# A helical minibinder against a cupin domain protein

A histidine lodged between a proline and an aspartate marks one loop of the target, a cupin domain-containing protein from Gammaproteobacteria. The site around it took in a short helix, other loops and several methionines.

Target sequence: MKSKQIIEPEHTEFSGMCCDFLVTPDDTEGFFNVIEMHVAPEMGAPLHISFDEYKFFKIISGNIEFYAGDEVWKLQGGDSVMVNKGDKHGFKNISKTIATIVLVSSPPRHVDFFREMGTLPTPHDSKQVMKICERNRQQLLMP

Starting minibinder, 63 residues: GEKERKLKAYTKEERKLERELAKYQRLLKNAGGDNEKEKYYKLRIDDILTQLNIVRLMIKQAQ

Computed backbone of the complex, before any changes:
């Protein structure tokens, strides 16, 4: 495989996030993925567990309220978070503008997870969300 | 115990989401044709409705 510039990444949208798949499982022979997320104000990811993945988050811009277990961290551009597999986490954009976050996860389940979420009509049917989460080894916790 | 604690937390979240839904429905009604505001409020309403669908399923499962 040859090194490449990423010019027009695959794109999907759901739950107030515009997601660009910068690096897909096919690009890395299944080792990791990289997703850039543009998150609308007050939106984000509910509290959940990713059972199989290590996840690294880099805040590019905006203000993020990040939930890690029972803790709440206030993050801004330049800040980073490591989430171990099995750990409860979530986040919300608390700025009044779009926040940008990069997610690296390994193994790379999140590209396929977000592809499936992008196929659901809005507002999402809860049973379909739960099926997609189960297929992708994710568990929603709410709050 | 654990079941009752989860149910109490889910019910609290449901009430919060219902208040947020009413807020954004009112904001949308009063947006006065501002396309960017209307687009954002509709997005927020859809997300709140999704979260309501999920928390209500969790309440049903916890009972």
């Amino acid at each position: 495989m040859k090194s490449k510039q990423i010019i027009e990444p695959e794109h999907t949208e759901f739950s107030g996030m515009c997601c660009d798949f910068l690096v897909t499982p096919d690009d890395t022979e299944g080792f990791f993925n990289v997703i850039e997320m543009h998150v609308a104000p007050e939106m984000g990811a509910p509290l959940h567990i990713s059972f199989d993945e290590y996840k690294f988050f880099k805040i590019i811009s905006g203000n993020i309220e990040f939930y890690a277990g029972d803790e709440v961290w206030k993050l801004q551009g330049g800040d980073s978070v490591m989430v171990n597999k099995g750990d409860k986490h979530g986040f919300k954009n608390i700025s009044k503008t779009i926040a940008t976050i990069v997610l690296v996860s390994s193994p790379p389940r999140h590209v396929d997870f977000f592809r499936e979420m992008g196929t659901l009509p809005t507002p999402h049917d809860s049973k379909q969300v739960m099926k997609i989460c189960e297929r992708n080894r994710q568990q929603l916790l709410m709050p | 115990g654990e079941k009752e604690r989860k149910l109490k937390a889910y019910t609290k979240e449901e009430r919060k989401l219902e208040r947020e839904l009413a807020k954004y429905q009112r904001l949308l009604k009063n947006a006065g044709g501002d396309n960017e505001k209307e687009k954002y409020y509709k997005l927020r309403i859809d997300d709140i409705l999704t979260q309501l669908n999920i928390v209500r399923l969790m309440i049903k499962q916890a009972q």

The structures and binding effects described here were all computed, and none of the binders was made or assayed.

The binder faced the target mainly with its second helix. Along it, binder residues 40 to 47 lay toward target P41, E42 and M43, residues 46 to 53 followed the loop from T122 to H124, and residues 54 to 58 reached S126, M130 and M142. Each mutant was built from and compared with the best design so far, called the reference. All mutations were in the binder.

## 1. D46→F

D46→F, in the second helix, greatly reduced predicted binding. The aspartate had rested against target T122 and formed a hydrogen bond with it. The mutant could not be placed reliably on the target, so its contacts were unknown. Phenylalanine is bulkier and cannot make that bond, and either difference may have mattered.

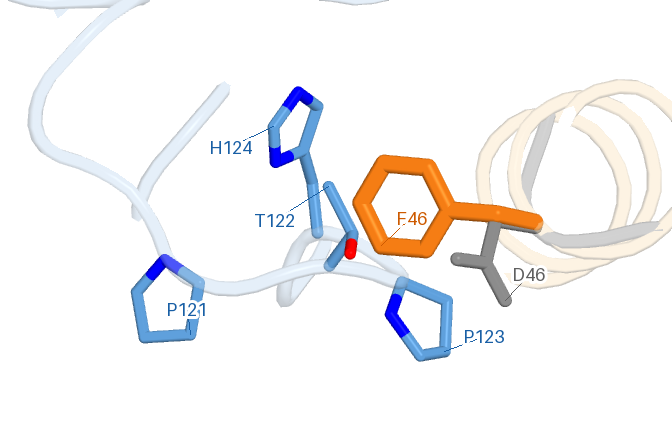
D46→F laid onto the reference pose near target T122 and P123, with the old side chain gray, the new one orange and target residues blue. Dashes in these pictures mark polar contacts in a single prediction; the discussion ignores those that don't recur across predictions.

## 2. T50→S and N53→L

Together, T50→S and N53→L gave a far poorer predicted binder. Both original residues had hydrogen-bonded to the backbone of target H124, and the mutant had no dependable bound arrangement. Serine retains threonine's hydroxyl, whereas leucine has nothing to replace asparagine's amide. Chemistry therefore cast more suspicion on N53→L, although this pair could not separate the two.

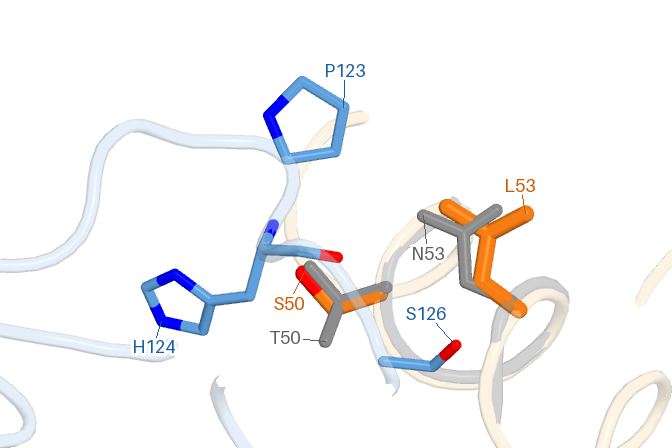
T50→S and N53→L laid onto the reference pose beside target P123, H124 and S126.

## 3. N53→Y

With N53→Y alone, predicted binding was sharply reduced. The bond to the target's H124 backbone disappeared, and the tyrosine lay against S126, K127 and M130 instead. The binder shifted: its D46 left target T122 for P123, its L49 lost P123, and its I54 reached M130. The large ring seemed to have found new surface at the cost of the fit along the loop.

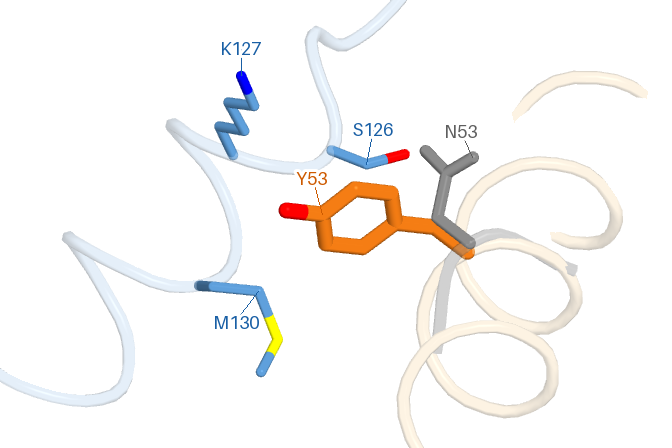
N53→Y near target S126, K127 and M130, with the old binder laid onto the new pose.

## 4. L49→K and T50→S

The mutant carrying L49→K and T50→S was a better predicted binder and became the reference. Binder K49 lay against target P123 as leucine had, plausibly using its hydrocarbon stem while leaving its charge in water. S50 kept both the contact with target H124 and the bond to its backbone.

These unchanged contacts did not explain the gain, and neither mutation could be credited alone. Serine was evidently acceptable at 50, however, which pointed further toward N53→L as the difficulty in mutant 2.

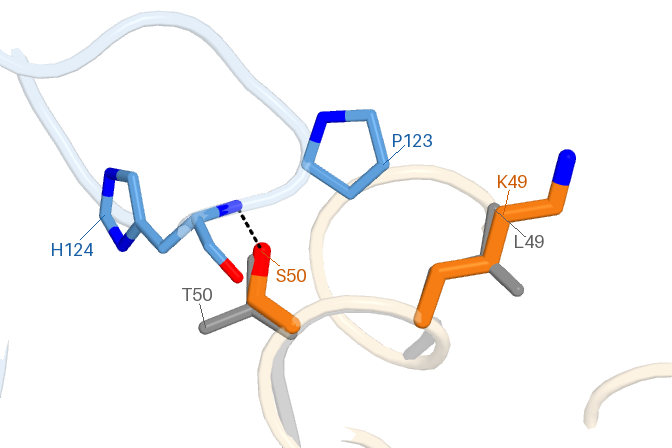
L49→K and T50→S beside target P123 and H124.

## 5. I54→W and V55→A

Predicted binding was heavily reduced when I54→W was combined with V55→A. In the reference, binder I54 had touched target S126 and L140, and V55 had touched M142. No trustworthy complex emerged for the mutant. The indole may have been too large for its space, or alanine too short to reach the methionine, or both.

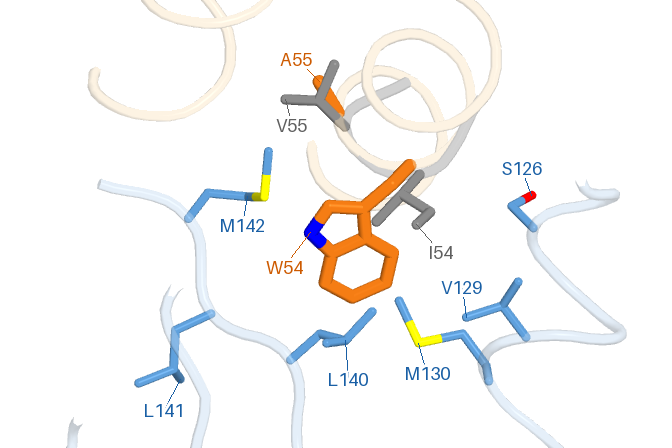
I54→W and V55→A laid onto the reference pose near target S126, M130, L140 and M142.

## 6. Y24→R

Y24→R, in the first helix, made a poorer predicted binder. The tyrosine had only grazed target E42. Arginine formed a salt bridge with that glutamate, and binder R44 gained one to it as well, so the contacts did not account for the loss. Exposed ion pairs often contribute little because water already solvates both partners, and the tyrosine may have had a role within the binder itself.

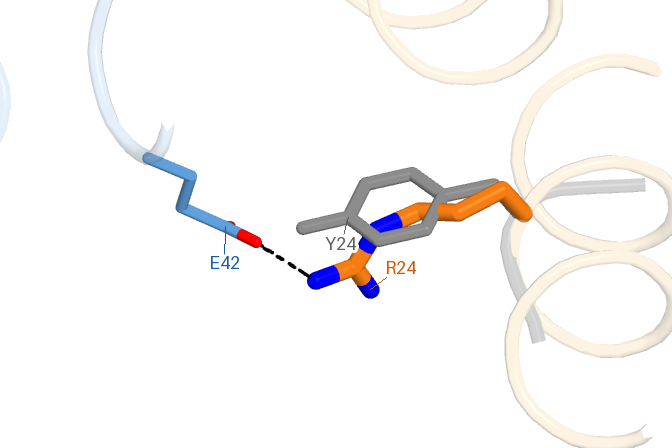
Y24→R beside target E42.

## 7. L43→M and V55→P

The pairing of L43→M with V55→P left predicted binding much reduced. Binder L43 had sat against target G16 and M43, and V55 against M142, but the mutant's position on the target was too uncertain to interpret. Proline lacks the backbone NH needed within a helix and probably distorted the one carrying the interface. The milder exchange at 43 could not be judged separately.

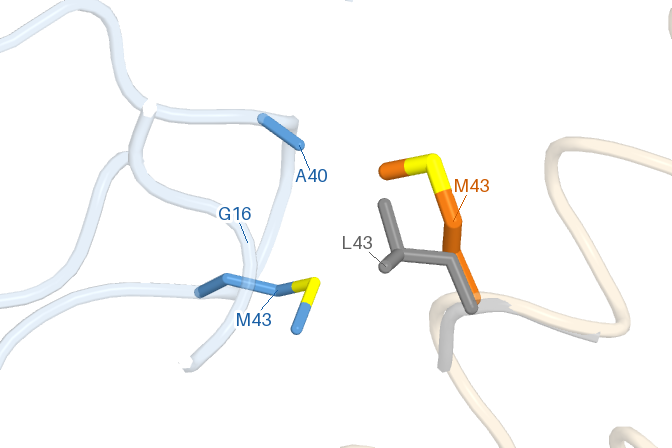
L43→M laid onto the reference pose near target G16, A40 and M43.

## 8. Y40→F and M58→E

Y40→F with M58→E produced a much poorer predicted binder. Binder F40 still covered target P41 but, lacking a hydroxyl, lost the hydrogen bond to its backbone. M58 had nestled among target M130, L140, L141 and M142, whereas glutamate only brushed M130. Binder L57 picked up a contact with target K127.

A carboxylate is costly to strip of water and a poor partner for nonpolar side chains, which offered one likely cause. The missing bond at the other end of the helix offered another.

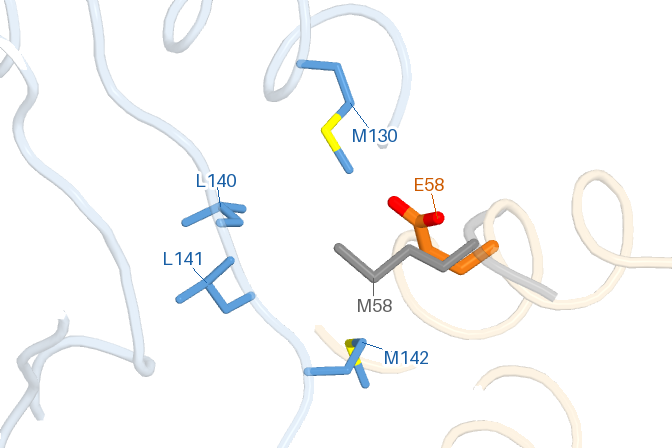
M58→E near target M130, L140, L141 and M142.

## 9. M58→F

Predicted binding was improved by M58→F, which joined K49 and S50 in the new reference. The ring lay against target M130 and M142 and gave up the contacts with L140 and L141, while binder L57 gained M130. Aromatic faces associate well with methionine's polarizable sulfur, and phenylalanine has less flexibility to lose on binding. The quality of the fit apparently mattered more than its reach.

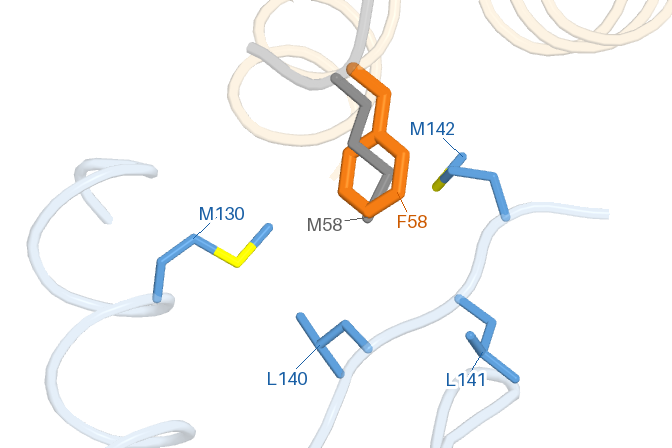
M58→F among target M130, L140, L141 and M142.

## 10. E13→D and R44→L

A far poorer predicted binder resulted from E13→D and R44→L. In the first helix, D13 still touched target P143. In the second, L44 kept target M43 but lost arginine's contact with E42. Farther along, the backbone of binder N53 gained a hydrogen bond to target S126, and binder L57 left M130.

Removing a long, positive side chain from beside a glutamate was a plausible cause. Aspartate also favors helices less than glutamate does, so the blame could not be assigned.

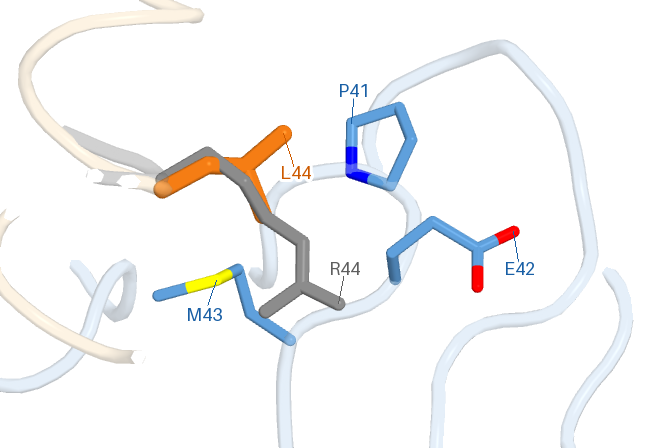
R44→L beside target P41, E42 and M43.

## 11. K39→R

K39→R left predicted binding essentially unchanged, and the reference was kept. Neither residue at this second-helix position made lasting contact with the target. Exchanging one long, positive side chain for another presumably altered little that the target could sense.

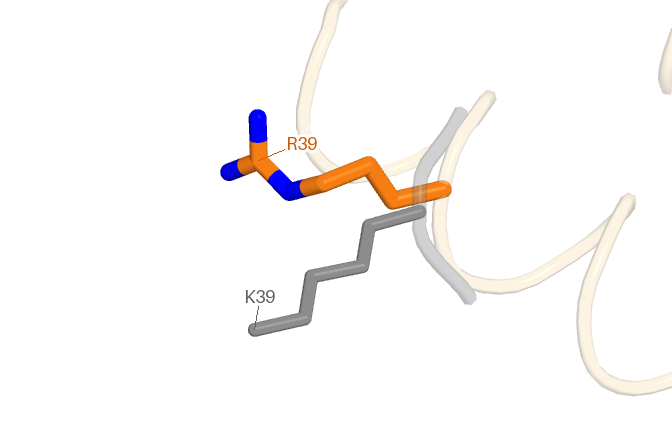
K39→R, with no target residue close enough to be drawn.

## 12. N35→T

The N35→T mutant was about equal to the reference as a predicted binder and was not carried forward. Position 35 lay early in the second helix, where neither asparagine nor threonine steadily engaged the target. Either small polar residue seemed to serve.

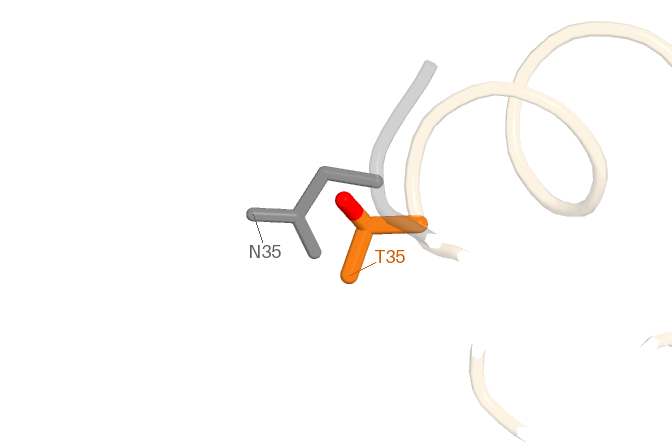
N35→T, with no target residue near enough to appear.

## 13. D47→N and I54→M

After D47→N and I54→M, predicted binding was about the same, and neither was retained. Binder N47 touched target M43 as aspartate had. M54 kept target S126 and L140 and extended to V129 and M130, and the backbone of binder N53 bonded to S126.

Meanwhile, binder L57 and F58 both lost M130. The flexible methionine may simply have taken over surface that its neighbors had already covered.

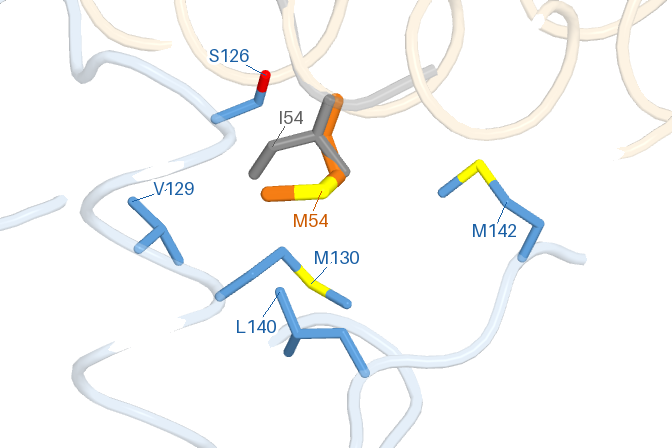
I54→M among target S126, V129, M130, L140 and M142.

## 14. Y40→F and L43→E

Combining Y40→F and L43→E reduced predicted binding severely. Binder F40 again stayed on target P41 without the backbone hydrogen bond. E43 lost target G16 and scarcely reached M43, consistent with a charged group avoiding a surface that had suited leucine.

Y40→F had now appeared in two much poorer predicted binders. Each also replaced a nonpolar interface residue with glutamate, so the hydroxyl's own worth remained unresolved.

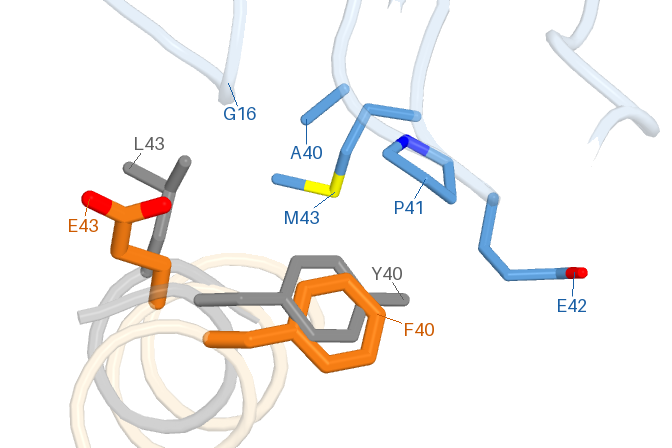
Y40→F and L43→E near target G16, P41, E42 and M43.

## 15. Y24→Q and L57→I

The mutant with Y24→Q and L57→I was a poorer predicted binder. Binder Q24 lost tyrosine's faint contact with target E42. L57 had lain against target S126 and M130, but isoleucine, which branches closer to the backbone, only skimmed S126. That altered shape could explain the loss. So could removal of Y24, whose replacement had already reduced predicted binding in mutant 6.

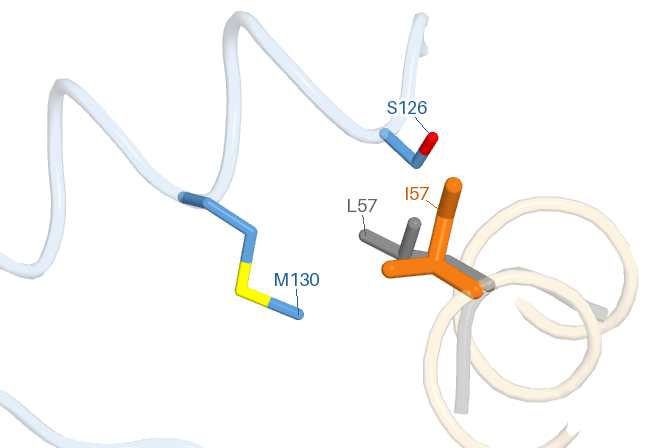
L57→I beside target S126 and M130.

## 16. G1→S

No appreciable change in predicted binding followed G1→S, and the reference stood. The residue lay in the loop at the binder's amino terminus and had no persistent target contact in either form. The added hydroxyl probably just faced water.

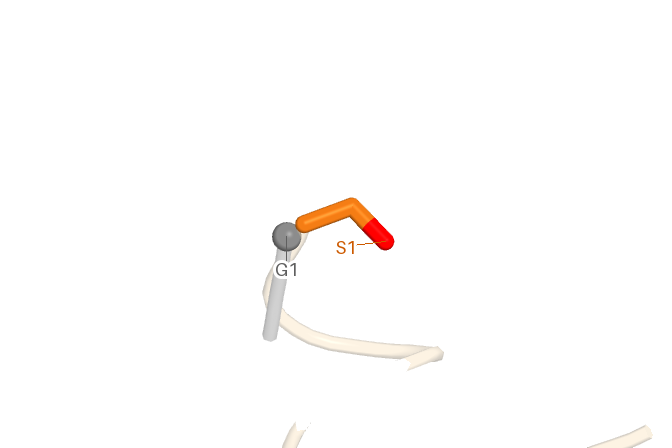
G1→S, with no target residue within drawing distance.

## 17. K39→R and K49→Q

With K39→R and K49→Q, predicted binding was effectively unchanged, so both lysines stayed. Binder R39 again made no steady contact, and Q49 took lysine's place against target P123. Since K39→R had been neutral alone, the positive charge at 49 appeared dispensable. Leucine, lysine and glutamine all offered carbon atoms to the proline ring.

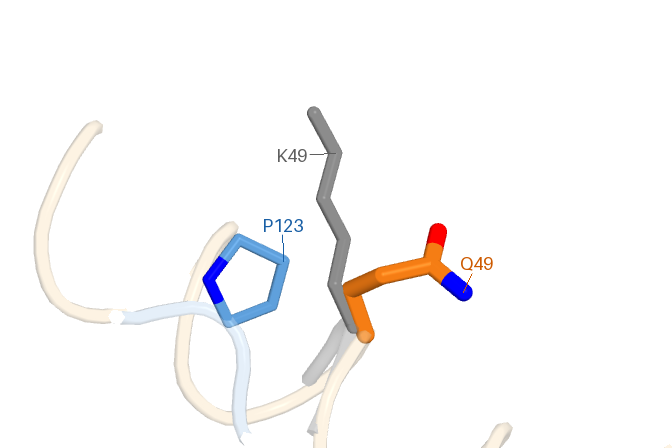
K49→Q beside target P123.

## 18. F58→Y

F58→Y reduced predicted binding. The tyrosine kept target M130 and M142 and added a hydrogen bond to the backbone of L140, while binder L57 lost M130. The new bond may not have repaid the cost of taking a hydroxyl out of water, or may have drawn the helix from its best fit. As with glutamate earlier, a polar group seemed ill suited to this patch.

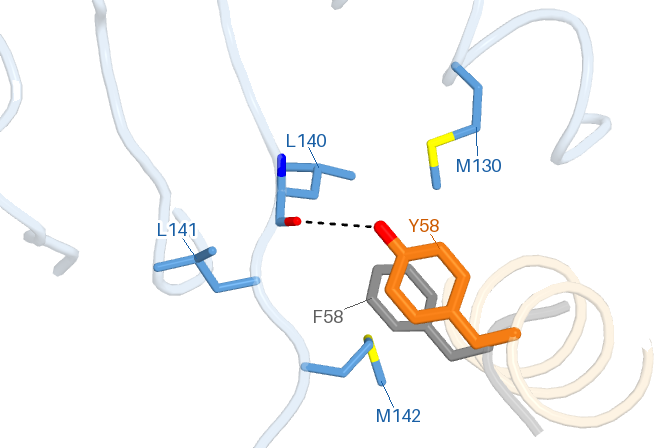
F58→Y among target M130, L140, L141 and M142.

## 19. N53→T

Substituting N53→T yielded a poorer predicted binder. Threonine preserved the hydrogen bond to the target's H124 backbone, so the contacts alone did not explain the result. Its shorter, branched side chain may have made the bond with less favorable geometry. The loss was smaller than in the leucine and tyrosine mutants, suggesting that both the bond and the shape of asparagine mattered.

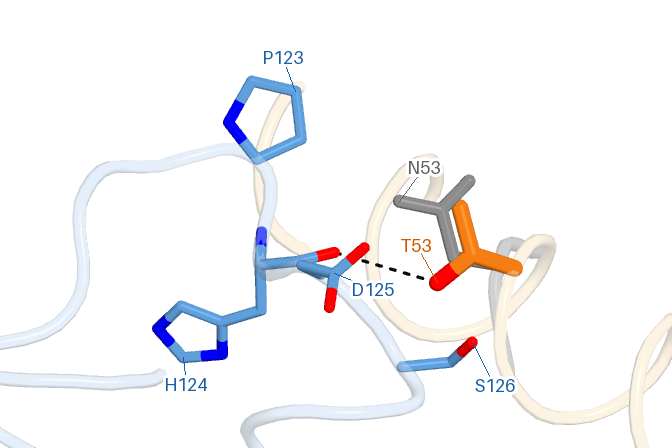
N53→T beside target P123, H124, D125 and S126.

## The final design

The best design was mutant 9, carrying L49→K, T50→S and M58→F. It was a far better predicted binder than the starting design, and its interface was modelled with confidence.

Final sequence: GEKERKLKAYTKEERKLERELAKYQRLLKNAGGDNEKEKYYKLRIDDIKSQLNIVRLFIKQAQ

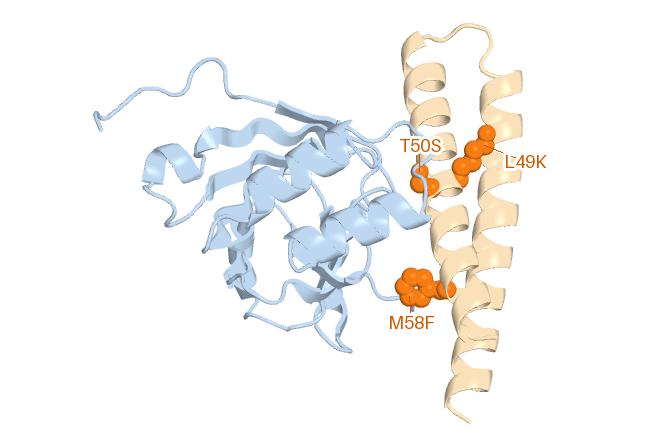
The whole final complex, with the target pale blue, the binder pale orange and the side chains that differ from the start as orange spheres.

## What the target asks of a binder

Along the target's T122 to H124 loop, the predictions favored compact polar side chains: binder D46 bonding to T122, and S50 and N53 bonding to the H124 backbone. Aromatic rings at 46 or 53 were strongly disfavored. Lysine and glutamine served about equally at 49, against P123.

Around target M130, L140 and M142, the predictions favored nonpolar residues. Phenylalanine was the best tried at binder position 58, supported by isoleucine or methionine at 54, valine at 55 and leucine at 57. At the other end, they supported keeping binder Y40 on target P41, L43 on G16 and M43, and R44 beside E42, though these were changed only in pairs. The first helix added Y10 against target M142 and E13 against P143, and its Y24 was best left alone.

The predictions argued against charged or polar groups on the nonpolar patches, great bulk at 54 and proline within the contact helix, with the charge, bulk and proline evidence drawn from paired mutations. Conservative changes away from the interface made no evident difference, and an added salt bridge or hydrogen bond was no assurance of better predicted binding.